# A nanobody against the helical surface of ZapA

The nanobody covered a mostly helical surface of the bacterial cell division protein ZapA. This surface combined a nonpolar patch of valine, alanine, leucine and phenylalanine with flanking acidic residues and a glutamine near a short loop.

Target sequence: MNESVNNPVAIEIQIYGQTFKLRAPAHEHDRIRKAAKIVDDTMREVKSAQTTIDSCRLAIQSAFLIALDLLTLKDDIHAEAGLTEEVKRRVDNLTKKIEEFLSSQ

Starting nanobody sequence: EVQLVESGGGLVQAGGSLRLSCAASGSIRGIRFMGWYRQAPGKQRVVVASILSYGSPGYSNSVKGRFTISRDNAKNTVYLQMNSLKPEDTAVYYCWLKLLGKPPYWGQGTQVTVSS

Backbone model:
């Protein structure tokens, strides 16, 4: 078994003052730290905007805002794919017109 | 690019009322928060009231029960109804907007002065 690349390695993260001890392959640790930072930043942002919000509502609202971020990013990716295909289609159309002109000479 | 335009500030006697409004315009997508901060002379800018993207308002303890934040989604406008004003409420009031993936946007501020 070639297990060394995927062997879980301990990683510790903090999110809003809470410590989480996880195990994941070492190559995933940077991604896990980035995810923890997104959650921590969102929770601190919600708390700074709504200083009297309780902890349960803070966590739920933060998760909801992150989910909205995900949906917005997904929509942006789909829009970019559509624009790219339209550009390709227009280039193909122009190429065909040039080829028709040259072959008629 | 987003622009914020505040209005409604002014001079009022203690116990009086004012209504602030802030209209957001430009490339507005993914609103997380709209809200109001204030800065009294010689003090730091502090949150007064905020409203989350789907209408969850929050208030600082110093204004609870006296101020009401609301928004008009169709106009991208947030309002601050300020009742029972006190001299301690004297400050420059700033509209604030947070969009997904962007730094916060700030208005230019509107002066509120409460005379005793």

All structures and binding effects described here were computed and await confirmation by experiment. Residues were numbered sequentially along each chain, without an antibody numbering scheme. Changes always refer to the binder, and each variant was built on and compared with the best design so far.

## CDR2 and the flanking loops

The first variant was R29D/L52E/Y54R. Binder R29, in CDR1, had rested on target T72 and formed a salt bridge with D76. In CDR2, L52 had touched target Q50 and Q61, and Y54 had covered target F64 and L68. The variant underperformed in silico and gave no reliable binding geometry. An aspartate facing an aspartate and new charges beside a nonpolar patch were both plausible liabilities, but their effects could not be separated.

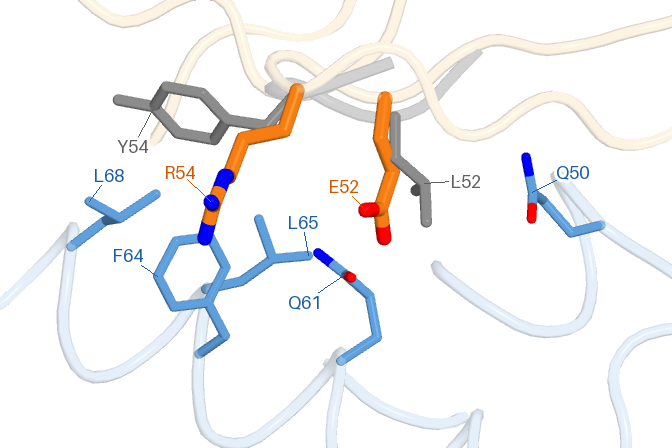
Y54R and L52E laid onto the earlier pose near target Q50, Q61, F64, L65 and L68, with old side chains in gray, new ones in orange and target residues in blue. Throughout, dashed lines are the polar contacts of just the one model drawn; the text follows the consensus of the predictions, so the two can differ.

S53G removed a CDR2 side chain that only grazed target L65 and L68. The change was predicted to be harmless but no better, and the starting design was kept. The complex could not be modelled with confidence, which left the structural effect unclear.

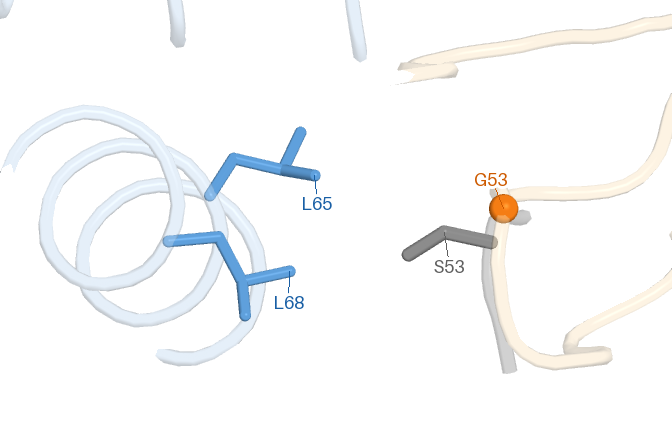
S53G beside target L65 and L68.

S56M/L100F/P104D altered CDR2 and CDR3 together. Binder S56 had hydrogen-bonded to target R57 and, through its backbone, to Q50. L100 had rested on target D69 and T72, while P104 had no steady partner. This variant was superior by the score and became the best design so far. M56 kept the backbone bond and exchanged the R57 bond for packing against target Q61 and F64. F100 lay against target D69 and L73, and D104 made no lasting contact. Binder F33 gained target Q50 and L52 shifted from Q50 to L65, while K98 lost its salt bridge to target E45. Greater nonpolar coverage probably helped, although no single change could be credited.

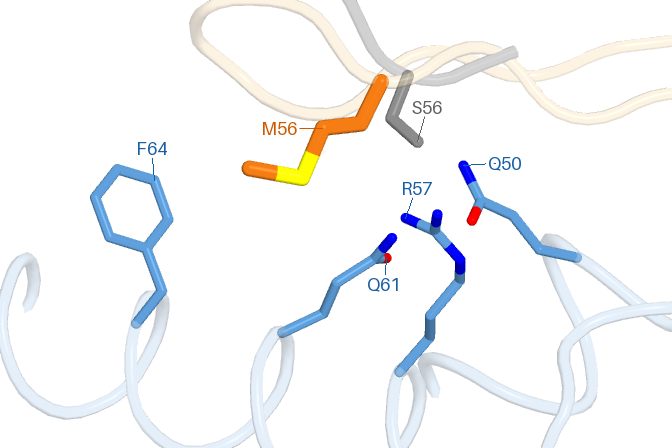
S56M with target Q50, R57, Q61 and F64.

## The CDR1 contacts and their neighbours

F33Y added a hydroxyl to the CDR1 ring that sat against target E45, V46, A49, Q50 and L65. The variant was about level by the score and was not retained. Y33 hydrogen-bonded to target Q61 but lost E45 and V46, and neighbouring contacts shifted. The new bond apparently did no more than offset lost packing.

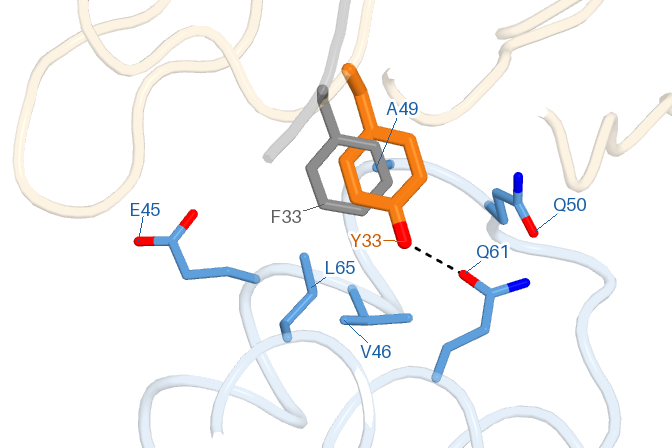
F33Y among target E45, V46, A49, Q50, Q61 and L65.

R32L/F33I/K98H replaced the same ring along with two basic residues. Binder R32 had formed salt bridges with target E45 and D69 and leaned on L65, and K98 had touched target E45. The combination was predicted to be very harmful, and no dependable pose emerged. Less positive charge beside the acids and a smaller side chain at 33 could each have contributed.

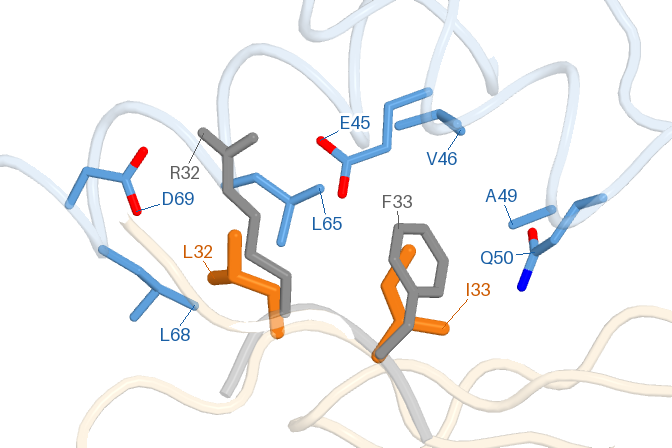
F33I and R32L laid onto the earlier pose near target E45, V46, A49, L65 and D69.

Y54H placed a smaller, more polar ring where the binder's tyrosine had met target F64 and L68. It made little difference in silico and was set aside. H54 retained only the L68 contact, suggesting that packing against F64 from this position contributed little.

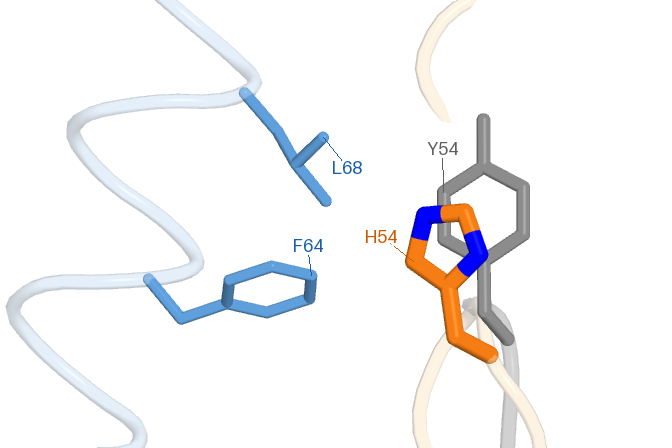
Y54H next to target F64 and L68.

S50P replaced a CDR2 serine that lay against target A49 and hydrogen-bonded to its backbone. The variant was inferior by the score, with an uncertain pose. Proline has neither a hydroxyl nor a backbone NH, so it may have removed the bond and also strained the binder's strand.

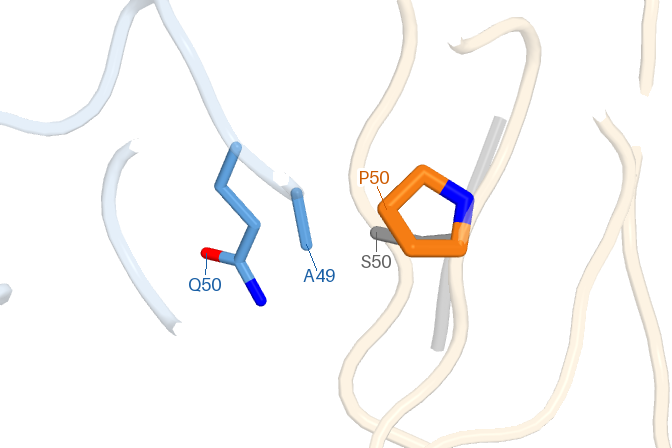
S50P facing target A49 and Q50.

R32K kept the positive charge of the binder arginine that bridged target E45 and D69 and touched L65. It was predicted to be harmless, without a gain, and arginine stayed. K32 preserved the E45 salt bridge and the L65 contact but lost D69. Meanwhile, binder K98 regained its bridge to target E45, and F100 traded target L73 for L65 and L68. These adjustments may have compensated for the missing bridge.

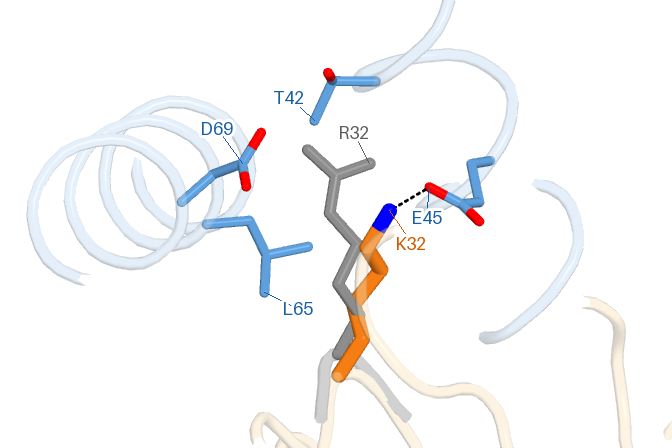
R32K with target T42, E45, L65 and D69.

## The CDR2 strands and turn

R29K/S50L/Y54E changed the binder's salt-bridge partner for target D76, the serine bonded to target A49, and the tyrosine over target F64 and L68. It underperformed by a wide margin in silico and could not be placed reliably. Since lysine preserved the charge at 29, the bulk at 50 and the acid near a nonpolar patch were the likelier causes, though this variant isolated neither.

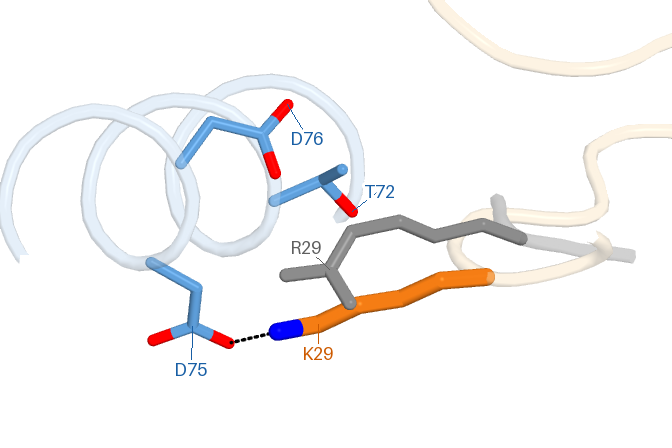
R29K near target T72, D75 and D76.

G58I introduced a branched side chain at a binder glycine that only brushed target Q50. The change was predicted to be harmful. No trustworthy pose was available to explain this, but isoleucine may have crowded the interface or restricted the CDR2 backbone.

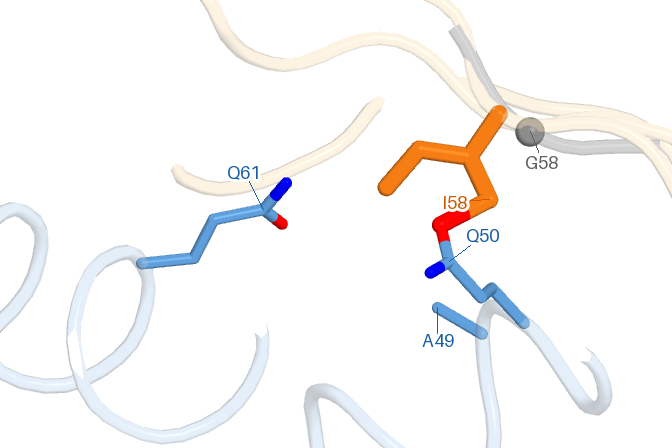
G58I near target A49, Q50 and Q61.

In I51L/Y54L/Y59W, binder I51 and Y59 had been in marginal contact with target Q50 and T52, respectively, and Y54 had covered target F64 and L68. The variant performed about the same in silico and was not carried forward. L51 and W59 remained peripheral, L54 kept only target F64, and binder F33 lost target Q50. As with histidine, the result suggested that position 54 did not need tyrosine.

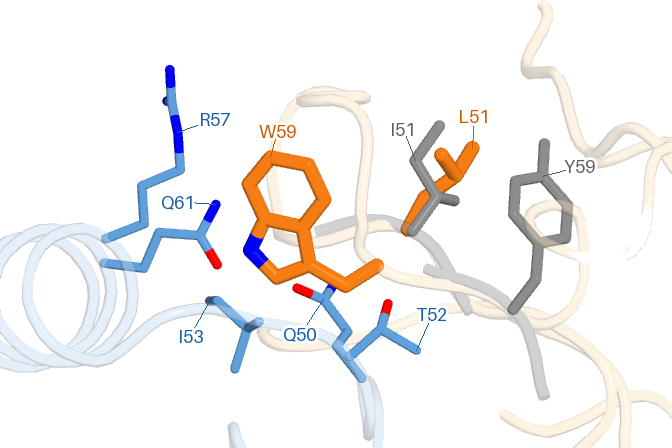
Y59W and I51L, with the old binder laid onto the new pose, near target Q50, T52, I53, R57 and Q61.

R29D/S50Y/Y59I reversed the charge facing target D76, enlarged the serine bonded to target A49, and replaced the tyrosine skimming target T52. It was far inferior by the score, and its binding geometry was unresolved. Charge repulsion at 29 and crowding at 50 were both reasonable explanations.

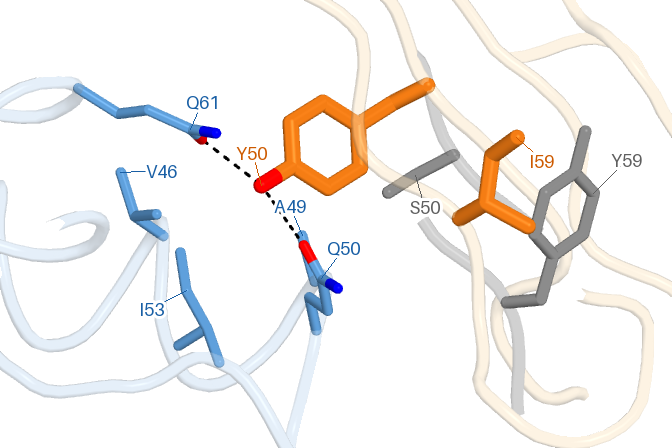
S50Y and Y59I near target V46, A49, Q50, I53 and Q61.

S53G was then tested on the design carrying S56M/L100F/P104D, where the serine lightly touched target F64 and L68. Here it strongly outperformed its parent in silico and became the best design so far. G53 itself only grazed target L68, but binder R32 added packing against target D69, S50 gained a backbone hydrogen bond to target Q50, and L52 reached target V46. The contacts from binder F33 to target Q50, Y54 to F64 and K98 to E45 were lost. Glycine may have let the turn settle and seat its neighbours better. Its neutral result in the starting design suggested that the benefit depended on the surrounding sequence.

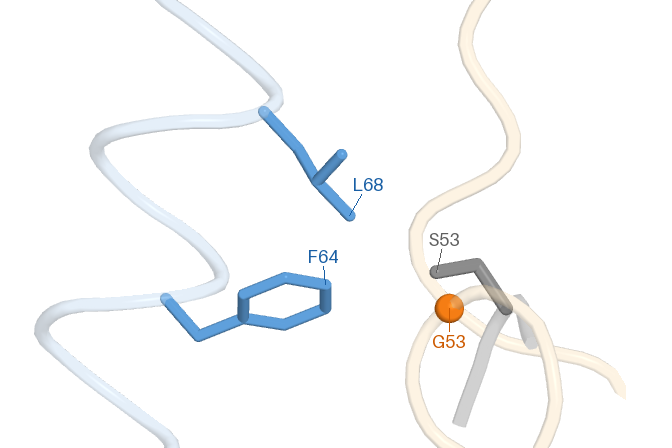
S53G beside target F64 and L68.

R29H/I51L/Y54M followed. Binder R29 had formed its salt bridge with target D76, I51 had brushed target Q50, and Y54 had rested on target L68. The set was predicted to be helpful and became the best design so far. H29 lay against target T72 and hydrogen-bonded to D76, L51 stayed marginal, and M54 had no persistent contact. Binder L52 regained target Q50, and the backbone bond of Y59 moved from target T52 to T51. Packing of binder S50 on target A49 and of N61 on target T52 disappeared. The gain may have come from the histidine's fit or a small repositioning of CDR2, but the changes were not separated.

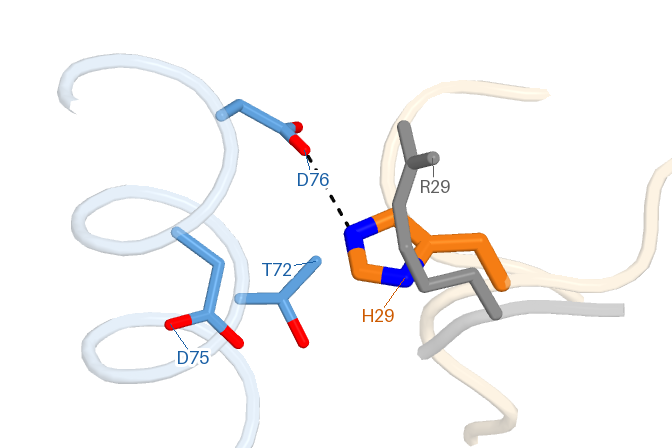
R29H with target T72, D75 and D76.

## The pocket around target A49 and Q50

F33K put a charged, flexible side chain in place of the binder ring contacting target E45, V46, A49 and L65. The variant underperformed severely in silico and yielded no credible pose. Although target E45 offered a possible salt bridge, the site was otherwise largely nonpolar. Together with the tolerance of tyrosine, this pointed to a preference for an aromatic ring.

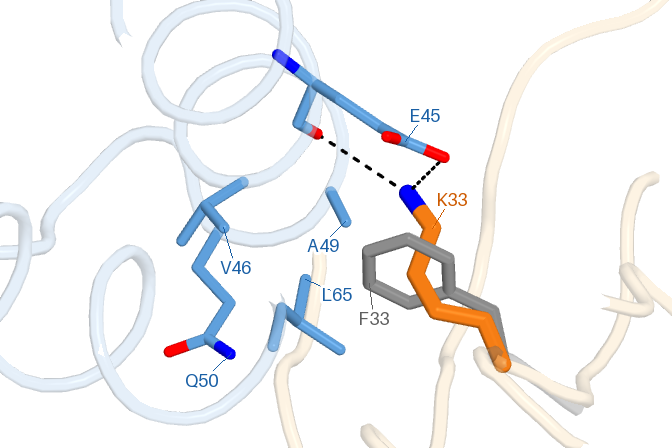
F33K among target E45, V46, A49, Q50 and L65.

S50L was tested alone. By this stage, the binder's serine bonded to the backbone of target A49 and engaged target Q50 through both its backbone and its side chain. The change was predicted to be very harmful. L50 touched target A49 but made none of those bonds. The backbone bonds from binder M56 to target Q50 and from Y59 to target T51 also vanished, as did the packing of L52 on target Q50. The larger side chain probably displaced CDR2 from the target.

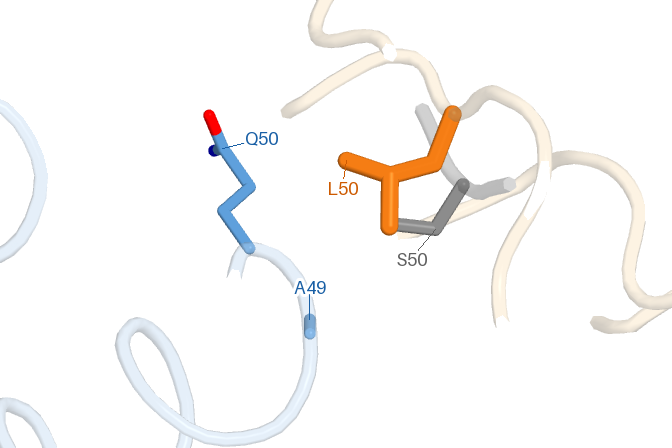
S50L facing target A49 and Q50.

S50R replaced the same hydrogen-bonding serine with a long polar residue. It was inferior by the score, though less so than leucine. R50 bonded to the backbone of target A49 and to Q50 and Q61, and binder N61 regained target T52. However, binder L52, M56 and Y59 lost the same contacts as with leucine. Hydrogen bonding at position 50 thus appeared insufficient unless the residue was also small enough to leave its neighbours in place.

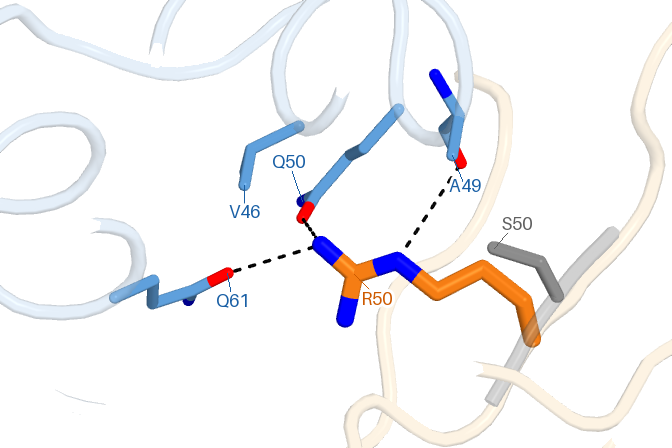
S50R with target V46, A49, Q50 and Q61.

F33Y/S50A/F100W changed the binder ring over target E45, V46, A49 and L65, the serine bonded to target A49 and Q50, and the CDR3 ring on target D69, T72 and L73. The variant was markedly inferior by the score, and its placement was uncertain. F33Y alone had been tolerated in an earlier background, so the missing hydroxyl at 50 or the bulk at 100 seemed more suspect, although neither was tested separately.

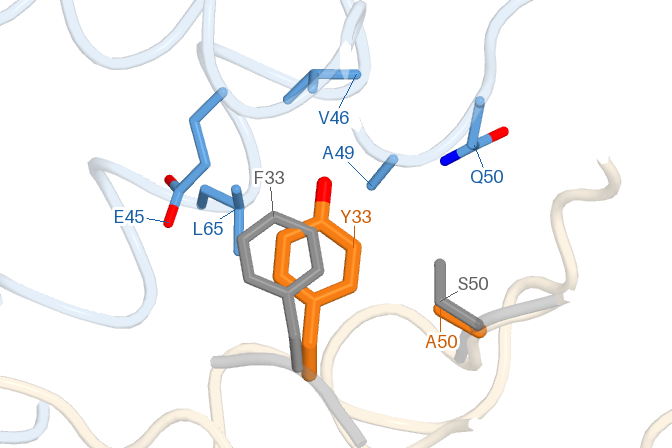
F33Y and S50A near target E45, V46, A49, Q50 and L65.

F33Y/L52Q/W96L combined that tyrosine substitution with changes to binder L52, which contacted target V46, Q50, Q61 and F64, and W96, which rested on target A49. It was predicted to be strongly harmful, and no convincing complex was obtained. A polar group at 52 and a smaller residue at 96 may both have weakened the central packing.

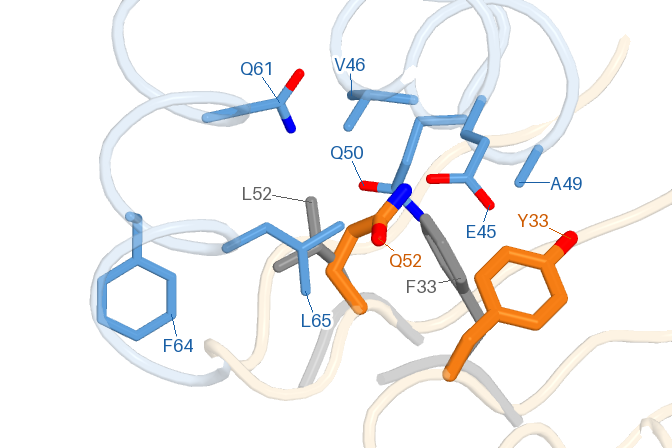
L52Q and F33Y laid onto the earlier pose near target E45, V46, A49, Q50, Q61, F64 and L65.

## The resulting interface

The best design overall carried R29H/I51L/S53G/Y54M/S56M/L100F/P104D. It far outperformed the starting nanobody in silico, and its interface was predicted with confidence.

Final nanobody sequence: EVQLVESGGGLVQAGGSLRLSCAASGSIHGIRFMGWYRQAPGKQRVVVASLLGMGMPGYSNSVKGRFTISRDNAKNTVYLQMNSLKPEDTAVYYCWLKLFGKPDYWGQGTQVTVSS

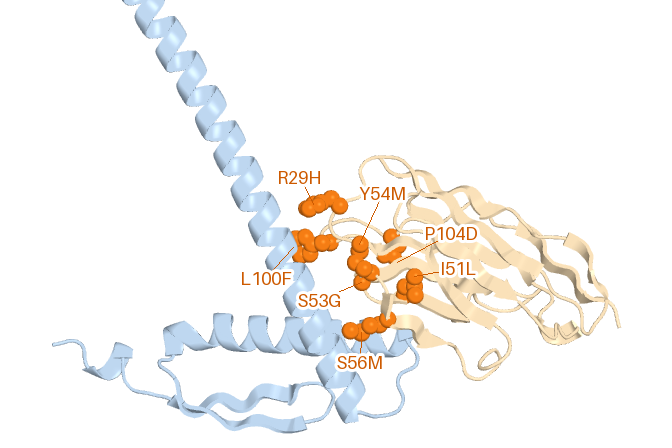
The final complex, with the target in pale blue, the binder in pale orange and side chains that differ from the start as orange spheres.

The predictions favored a nonpolar centre, with an aromatic ring at binder position 33 over target V46, A49 and L65. In the best design, binder L52 and M56 covered target Q61 and F64, W96 and framework V47 met target A49, and F100 reached target L73, though their individual contributions were not isolated. Beside this centre, the predictions favored a small hydrogen-bonding serine at binder 50, which left room for CDR2 backbone bonds to target Q50 and T51. Glycine was preferred at binder 58 and, in the improved background, at 53.

Along the acidic edge, the modelled interface suited arginine or lysine at binder 32 near target E45 and D69, and a hydrogen-bond donor such as histidine or arginine at 29 facing target D76. Binder position 54 accepted several uncharged side chains. The predictions argued most clearly against bulk or proline at 50, lysine at 33 and isoleucine at 58. On weaker evidence from combined changes, they also disfavored an acid at 29, a charged or polar residue at 52, and a charge at 54.